Client: The target is major sperm protein from Trichinella: MEKNSEEIAVIPKGDIWLNWPCLGDQVTNMQIINTGNRPLAWQLSSNHEERYQFMPSRGSLLGNSSVKVCITVKAFSLEAENLELIDDEIIVQWVEDREQRAKFNPKLFDQAKAKWKSVRVRYNA

The starting minibinder is: GWELVSRQNGNDFALFRFRDTDTGDTAAIMFDSGSNNSTYIAPDGDVYQFKLARSLDELRAELEEFEVEESFIDAAVEALAAFRA

Folding the sequences together gives this model.
């Protein structure tokens, strides 16, 4: 997947690690890098949107540019019974954005097949 | 005017969130010394990126290009000063 010269690279390349227990909001980050020459629109989602907040969560990236995203995880219950059941992922989607604007255009995702990759979120005991 | 409501810190970045006490709008700015970038998130969700300013005057000039309110620029300049301290 990533080895096929995809336009978007993500840092960290591996999993995102957070601490358990999650007694208060935790903050980490990821970096999204447009390694190609064409401008891209990108957006983030998660299979646990109730838990993860992203700032920014969407935008446009010029060729050979990057953006850092602040990831906030809301506090959980104080008792973490089974960390092995956590299956949290963050999904990065992108499409070509020929207008090269800072203003995000959601129609681009309706007009073209989005590419995507996911990043797993893990919790240290 | 624009007031700071929170600061969230990482190892080499900080995210400053603001609210306009007159309108209730929110905005944010992130300073990232690791990547040498600044990111302004406008109230409408639009995202603007530029290099991390090397001076307070440089940040002011960059933000003036986005036509933001002077009170936000003042708050952002204070945030940059706090970030660099």
């Amino acid at each position: 997947m990533e080895k096929n010269s995809e336009e978007i690279a993500v840092i960290p390349k591996g999993d995102i690690w957070l601490n358990w227990p999650c007694l208060g909001d935790q903050v980490t980050n990821m970096q999204i890098i447009n390694t190609g020459n064409r401008p891209l629109a990108w957006q983030l989602s998660s299979n646990h949107e109730e838990r993860y907040q992203f700032m920014p969560s969407r935008g446009s990236l010029l060729g050979n540019s990057s953006v850092k995203v602040c990831i906030t995880v809301k506090a959980f219950s104080l008792e973490a019974e089974n960390l092995e059941l956590i299956d949290d992922e963050i999904i990065v989607q992108w499409v070509e954005d020929r207008e090269q604007r800072a203003k995000f255009n959601p129609k681009l995702f309706d007009q073209a097949k989005a590419k995507w990759k996911s990043v797993r979120v893990r919790y240290n005991a | 005017g624009w007031e700071l409501v929170s600061r969230q810190n990482g190892n080499d970045f900080a995210l400053f969130r603001f609210r306009d006490t007159d309108t209730g709008d929110t905005a944010a700015i992130m300073f990232d010394s690791g990547s040498n970038n600044s990111t302004y998130i406008a109230p409408d969700g639009d995202v603007y990126q530029f290099k991390l300013a090397r001076s307070l005057d440089e940040l002011r000039a960059e933000l003036e290009e986005f036509e933001v309110e002077e009170s936000f620029i003042d708050a952002a300049v204070e945030a940059l000063a706090a970030f660099r301290a």

Consultant: All structures and outcomes here come from computation, with no experimental measurement behind them.

Client: The first mutant makes the binder swaps D12K and Y48K. D12 forms a salt bridge with target K68, while Y48 has no stable contact. What happens?

Consultant: It comes out behind in the prediction, with no reliable binding pose, so the starting design remains the current lead. Placing lysine beside target K68 plausibly turns attraction into repulsion, though Y48K may contribute.

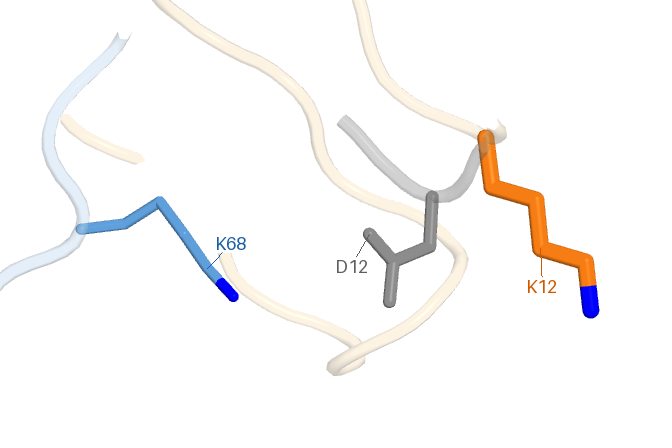
Close-up of D12K near target K68, with the old side chain gray, the new one orange and target residues blue. Only one of the repeated predictions is pictured each time, with dashes for its possible hydrogen bonds; some don't hold up in repeat predictions, and the text doesn't count them.

Client: What about Q8R, L15T and I41L? Q8 touches target V27 and hydrogen-bonds to T72, L15 rests on target M55 and C70, and I41 on target M55 and P56.

Consultant: This is a poorer predicted binder, and its placement is uncertain. Threonine is smaller and more polar than leucine, so it may cover that hydrophobic patch less well.

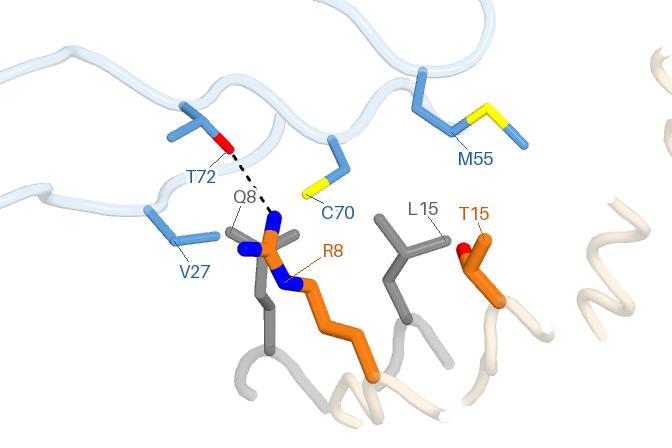
Q8R and L15T with target V27, M55, C70 and T72.

Client: Next are A28S, N37R and G45D. A28 sits against target M55, while the loop residues N37 and G45 only graze target S66 and R58, respectively.

Consultant: The mutant comes out ahead in the prediction and becomes the current lead. S28 still meets target M55, though binder R17 no longer does. R37 hydrogen-bonds to the target's S66 backbone, and D45 forms a salt bridge with target R58. Turning glancing loop contacts into polar bonds probably helps.

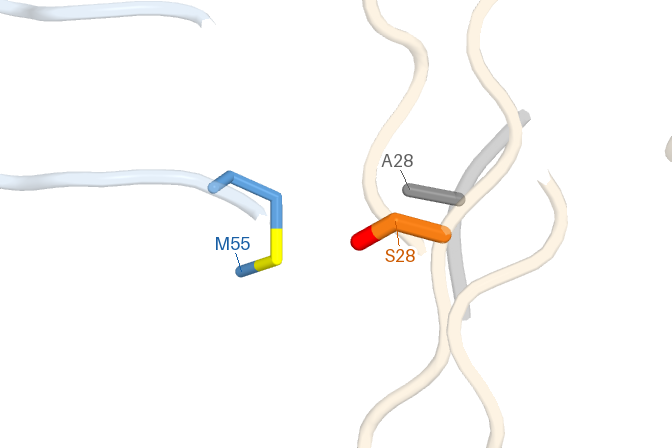
A28S beside target M55.

Client: And F13Y with S35N? F13 lies on target V27, N29, K68 and C70, and S35 makes no consistent contact.

Consultant: The pair is computed to be favorable and is carried forward. Y13 keeps only target N29 and K68, but N35 reaches target S66, perhaps securing its loop. Binder D32 trades its salt bridge with target K68 for a hydrogen bond to that residue's backbone, and binder R17 bonds to target Q53.

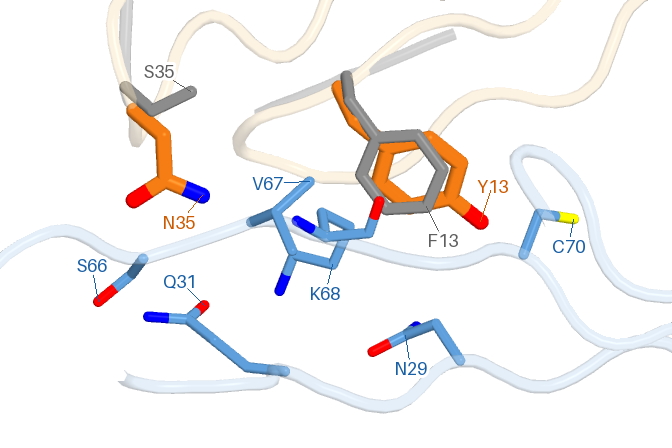
F13Y and S35N with target N29, Q31, S66, V67, K68 and C70, the old binder overlaid on the new pose.

Client: How do D32W and D45E fare? D32 touches target K68 and bonds to its backbone. D45 hydrogen-bonds to target S57 and R58, and forms the R58 salt bridge.

Consultant: They come out far behind in the prediction, with no dependable pose. Tryptophan may be too bulky beside the target strand, and glutamate, despite keeping the charge, may overreach.

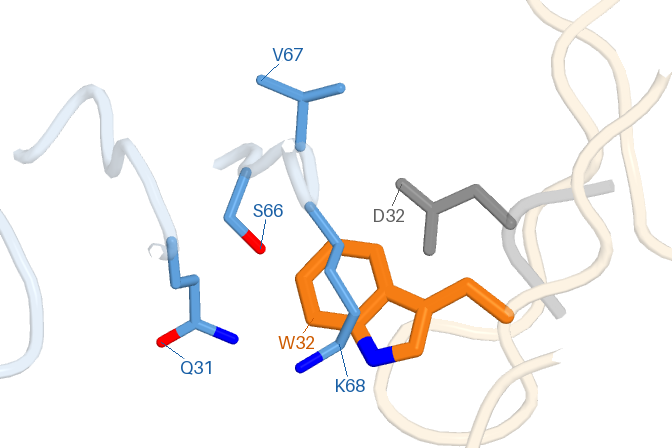
D32W with target Q31, S66, V67 and K68.

Client: Suppose we take D32N, N35S and R37N. D32 has that K68 backbone bond, N35 leans on target S66, and R37 bonds to the target's S66 backbone and touches V67.

Consultant: That is a much poorer predicted binder, whose pose cannot be trusted. The loop swaps restore shorter starting residues, which probably loosens the hold around target S66. The part played by D32N is unclear.

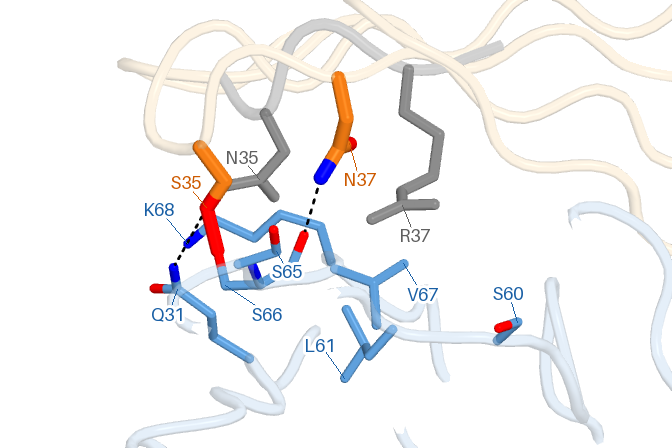
N35S and R37N with target Q31, S60, L61, S65, S66, V67 and K68.

Client: What of R17K, R37Q and D46N? R17 bonds to target Q53, R37 engages target S66 and V67, and D46 forms a salt bridge with target K103.

Consultant: The set is computed to be strongly unfavorable. K17 loses contact, and Q37 keeps the S66 bond but leaves target V67. N46 still touches target K103 and bonds to the F104 backbone, but being neutral it cannot form the salt bridge. Those losses seem to outweigh the gains, including binder D32's restored salt bridge with target K68.

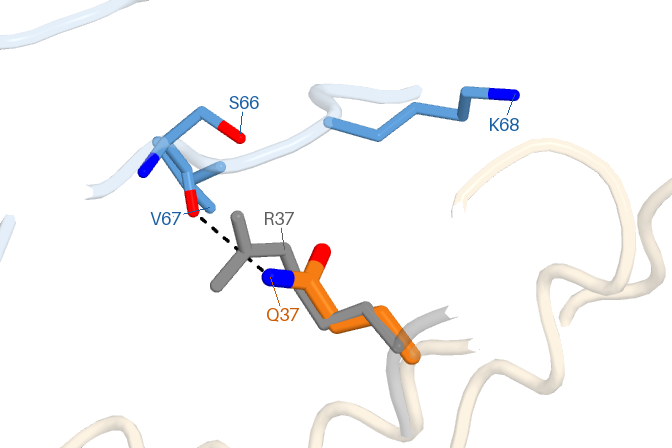
R37Q with target S66, V67 and K68, the old binder overlaid on the new pose.

Client: Then T39I and S71D? T39 rests against target P56, and S71, in a binder helix, has no stable target contact.

Consultant: This mutant is a better predicted binder and takes over as the current lead. Neither new side chain holds on to the target, so their contacts don't explain it. The pose shifts: binder Y13 bonds to target N29, binder R17 moves from target Q53 to T72, and binder M30 meets target M55. Binder D32 loses its backbone bond to target K68.

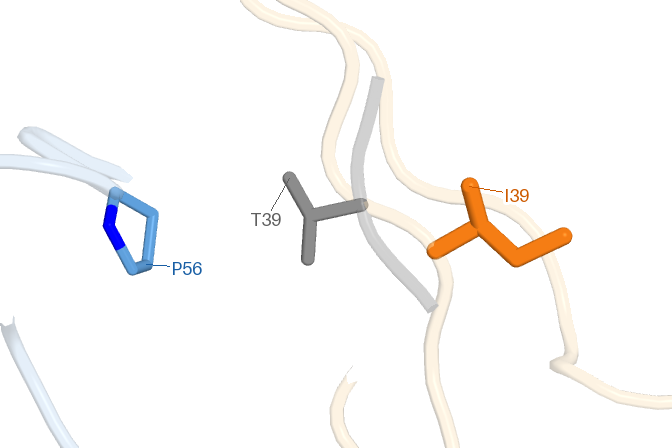
T39I near target P56.

Client: Now Y13H, D32Q and P43V. Y13 bonds to target N29, D32 only brushes target S66, V67 and K68, and P43 makes no lasting contact.

Consultant: Together they come out ahead in the prediction, giving a new current lead. H13 lies against target K68, while V43 stays out of contact. Q32 rests on target V67 and K68 and recovers the K68 backbone bond, and binder N35 and N36 gain bonds to target S66. Glutamine plausibly offers the reach that aspartate lacks in this pose, without tryptophan's bulk.

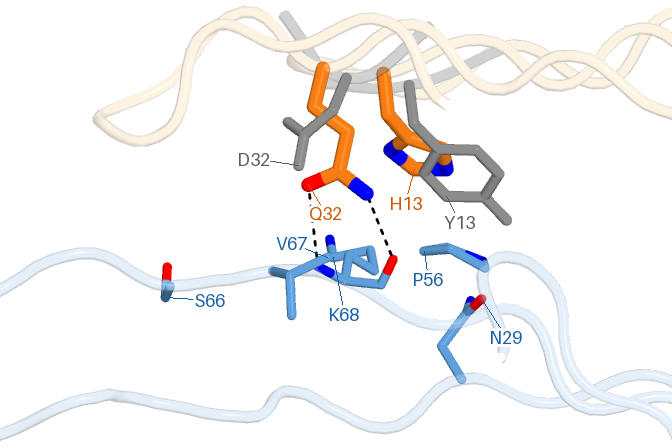
D32Q and Y13H with target N29, P56, S66, V67 and K68.

Client: How about L15Y, S28N and V47L? L15 covers target M55 and C70, and S28 touches target M55. V47 lies on target R58 and pairs backbone to backbone with target F104.

Consultant: The prediction puts this mutant far behind. The new residues keep those contacts, and L47 adds packing on target P56 and F104. But binder R17 loses target T72, and binder M30 loses target P56. All the replacements are larger, so crowding may displace their neighbors.

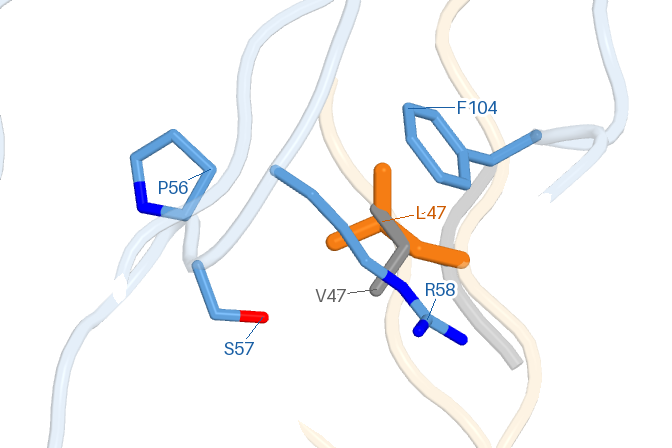
V47L with target P56, S57, R58 and F104.

Client: And N35Q with Q49S? N35 touches target S65 and bonds to both the side chain and backbone of target S66. Q49 bonds to the target's S60 backbone and pairs its own backbone with target A102.

Consultant: These swaps make a much poorer predicted binder. Q35 falls out of contact, and S49 keeps only the backbone pairing. Length seems to matter at both sites, with glutamine too long at 35 and serine too short at 49.

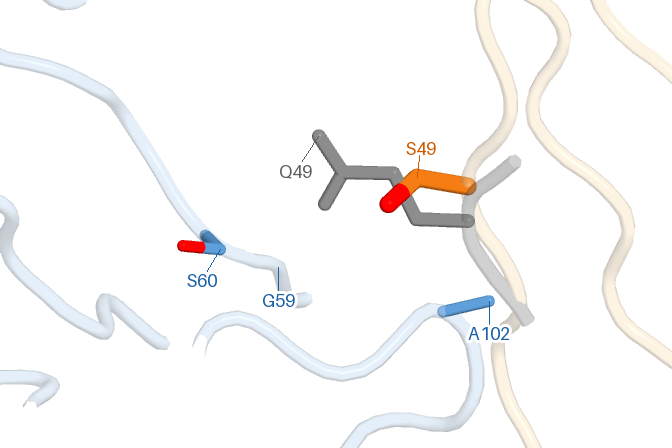
Q49S with target G59, S60 and A102.

Client: What do M30L and Q32D do? M30 spans target M55 and P56, and Q32 contacts target V67 and K68, including the backbone bond.

Consultant: They are computed to be unfavorable. L30 reaches only target M55, and D32 merely skims the target strand. Binder H13 loses target K68, and binder N35 and N36 lose bonds to target S66. This largely undoes the earlier gains, supporting a role for glutamine, though M30L is a possible cause too.

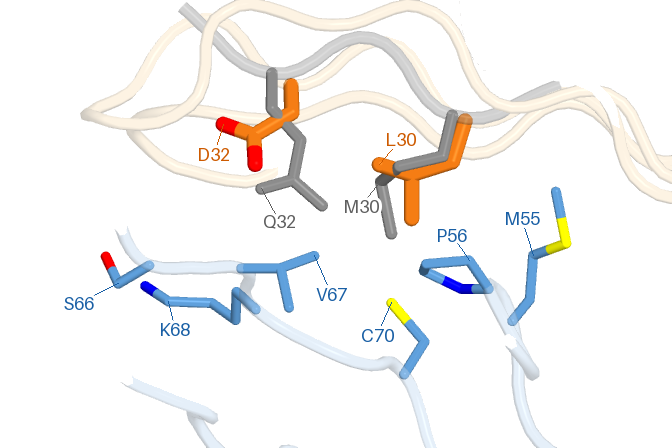
M30L and Q32D with target M55, P56, S66, V67, K68 and C70.

Client: Consider I41A, V47Q and Q49L. I41 now just grazes target M55, V47 contacts target R58 and F104, and Q49 bonds to target S60 and A102.

Consultant: The mutant falls far behind in the prediction and has no credible pose. Leucine's side chain cannot hydrogen-bond to target S60, and losing valine, which favors strands, may unsettle the backbone pairing.

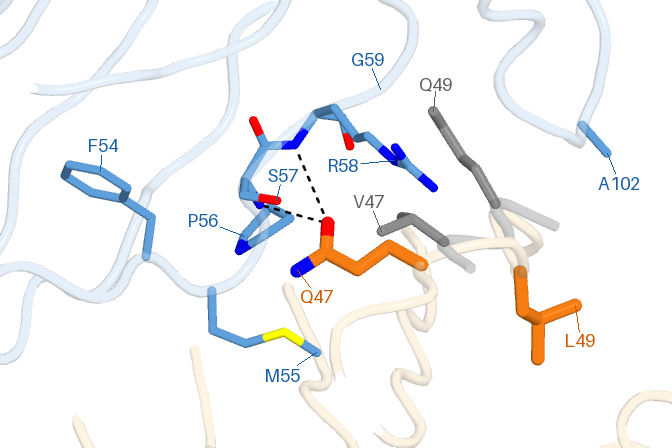
V47Q and Q49L with target F54, M55, P56, S57, R58, G59 and A102.

Client: What about I41V and A42G? I41 has that faint contact with target M55, and A42 sits directly against it.

Consultant: Small as they are, the swaps are computed to be highly unfavorable. Both new residues only brush target M55, and binder M30 loses target P56. Glycine removes a packing methyl group and adds flexibility, which may weaken the binder's strand.

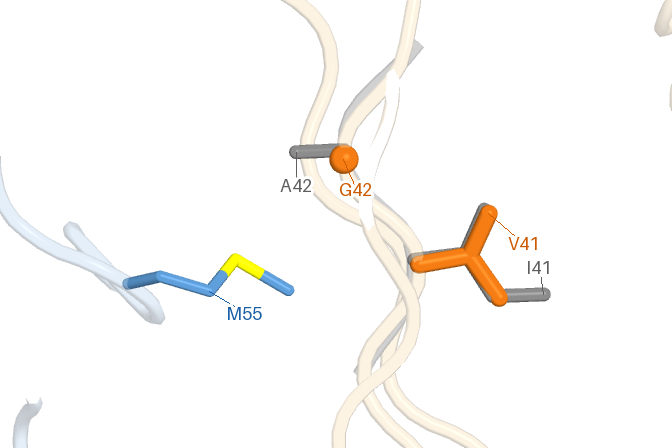
A42G and I41V beside target M55.

Client: Next, L15P, D45E and F50L. L15 lies on target M55 and C70, D45 bonds through its backbone to target R58, and F50 touches target A102.

Consultant: This is a far poorer predicted binder. Those contacts persist, but binder D12 loses its salt bridge to target K68, binder M30 leaves target P56, and binder N35 loses a bond to target S66. Proline lacks a backbone NH and may distort the sheet, though the other swaps could share the blame.

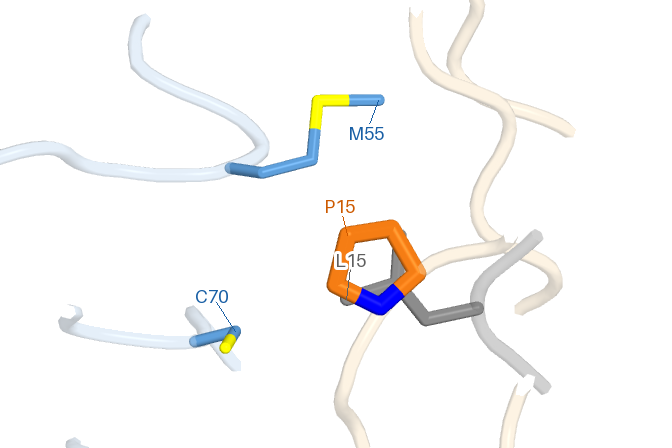
L15P with target M55 and C70.

Client: And Q49K with F66D? Q49 bonds to target S60 and A102, while binder F66, on a helix, rests against target A102 and K103.

Consultant: The pair comes out far behind in the prediction. K49 retains both bonds. Binder D66 gains a salt bridge with target K103 but leaves A102, and binder M30 loses target P56. The salt bridge may not repay the lost aromatic packing, and lysine adds positive charge to an already basic region.

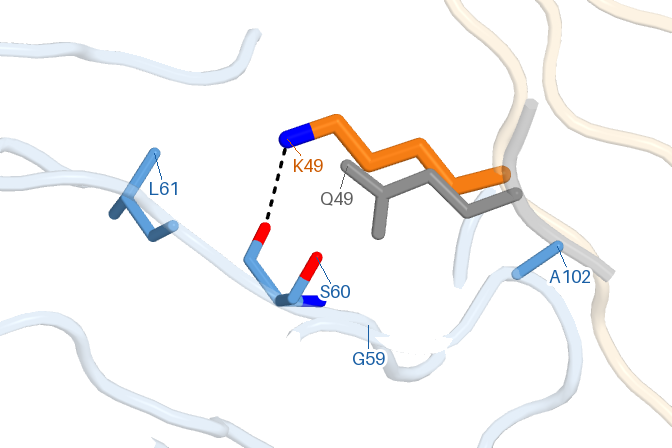
Q49K with target G59, S60, L61 and A102.

Client: How do S28L, Q32Y and F66P turn out? S28 touches target M55, Q32 engages target V67 and K68, and binder F66 covers target A102 and K103.

Consultant: They are computed to be very unfavorable. L28 still touches target M55. Y32 spreads over target S66, V67 and K68 but lacks the backbone bond, again suggesting a poor fit for large rings. Binder P66 loses contact and may disrupt its helix.

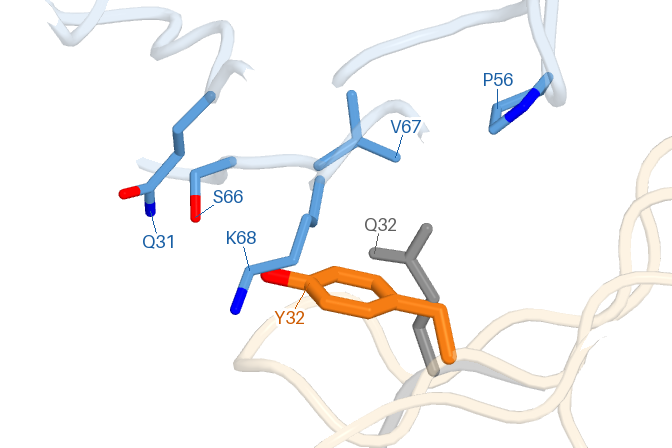
Q32Y with target Q31, P56, S66, V67 and K68.

Client: Which design is best overall?

Consultant: The current lead, carrying F13H, A28S, D32Q, S35N, N37R, T39I, P43V, G45D and S71D. It is a far better predicted binder than the start, and its interface is modelled with confidence: GWELVSRQNGNDHALFRFRDTDTGDTASIMFQSGNNRSIYIAVDDDVYQFKLARSLDELRAELEEFEVEEDFIDAAVEALAAFRA

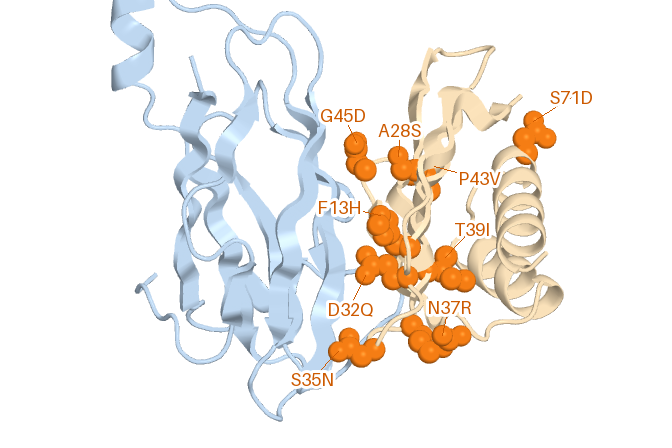
The final complex, with the target pale blue, the binder pale orange and side chains that differ from the start as orange spheres.

Client: So what does this target want from a binder?

Consultant: The swaps came in groups, so individual roles are inferred. Over target M55, P56 and C70, the predictions favor hydrophobic packing from binder L15, M30 and Y40, with small side chains at S28 and A42. Along target S65 to K68, they favor amides of suitable length: binder Q32, N35 and N36. They also favor acidic binder D12 and D46 opposite target K68 and K103, and binder R17 reaching target T72.

Binder V47 and Q49 pair backbones with target F104 and A102, and Q49's side chain reaches target S60. Aromatic binder Y48, F50 and F66 cover target A102 and K103.

The predictions argue against removing those acidic partners, putting large rings at binder position 32, lengthening binder residues 28, 35 or 45, and introducing proline or glycine into the contacting strands or helix.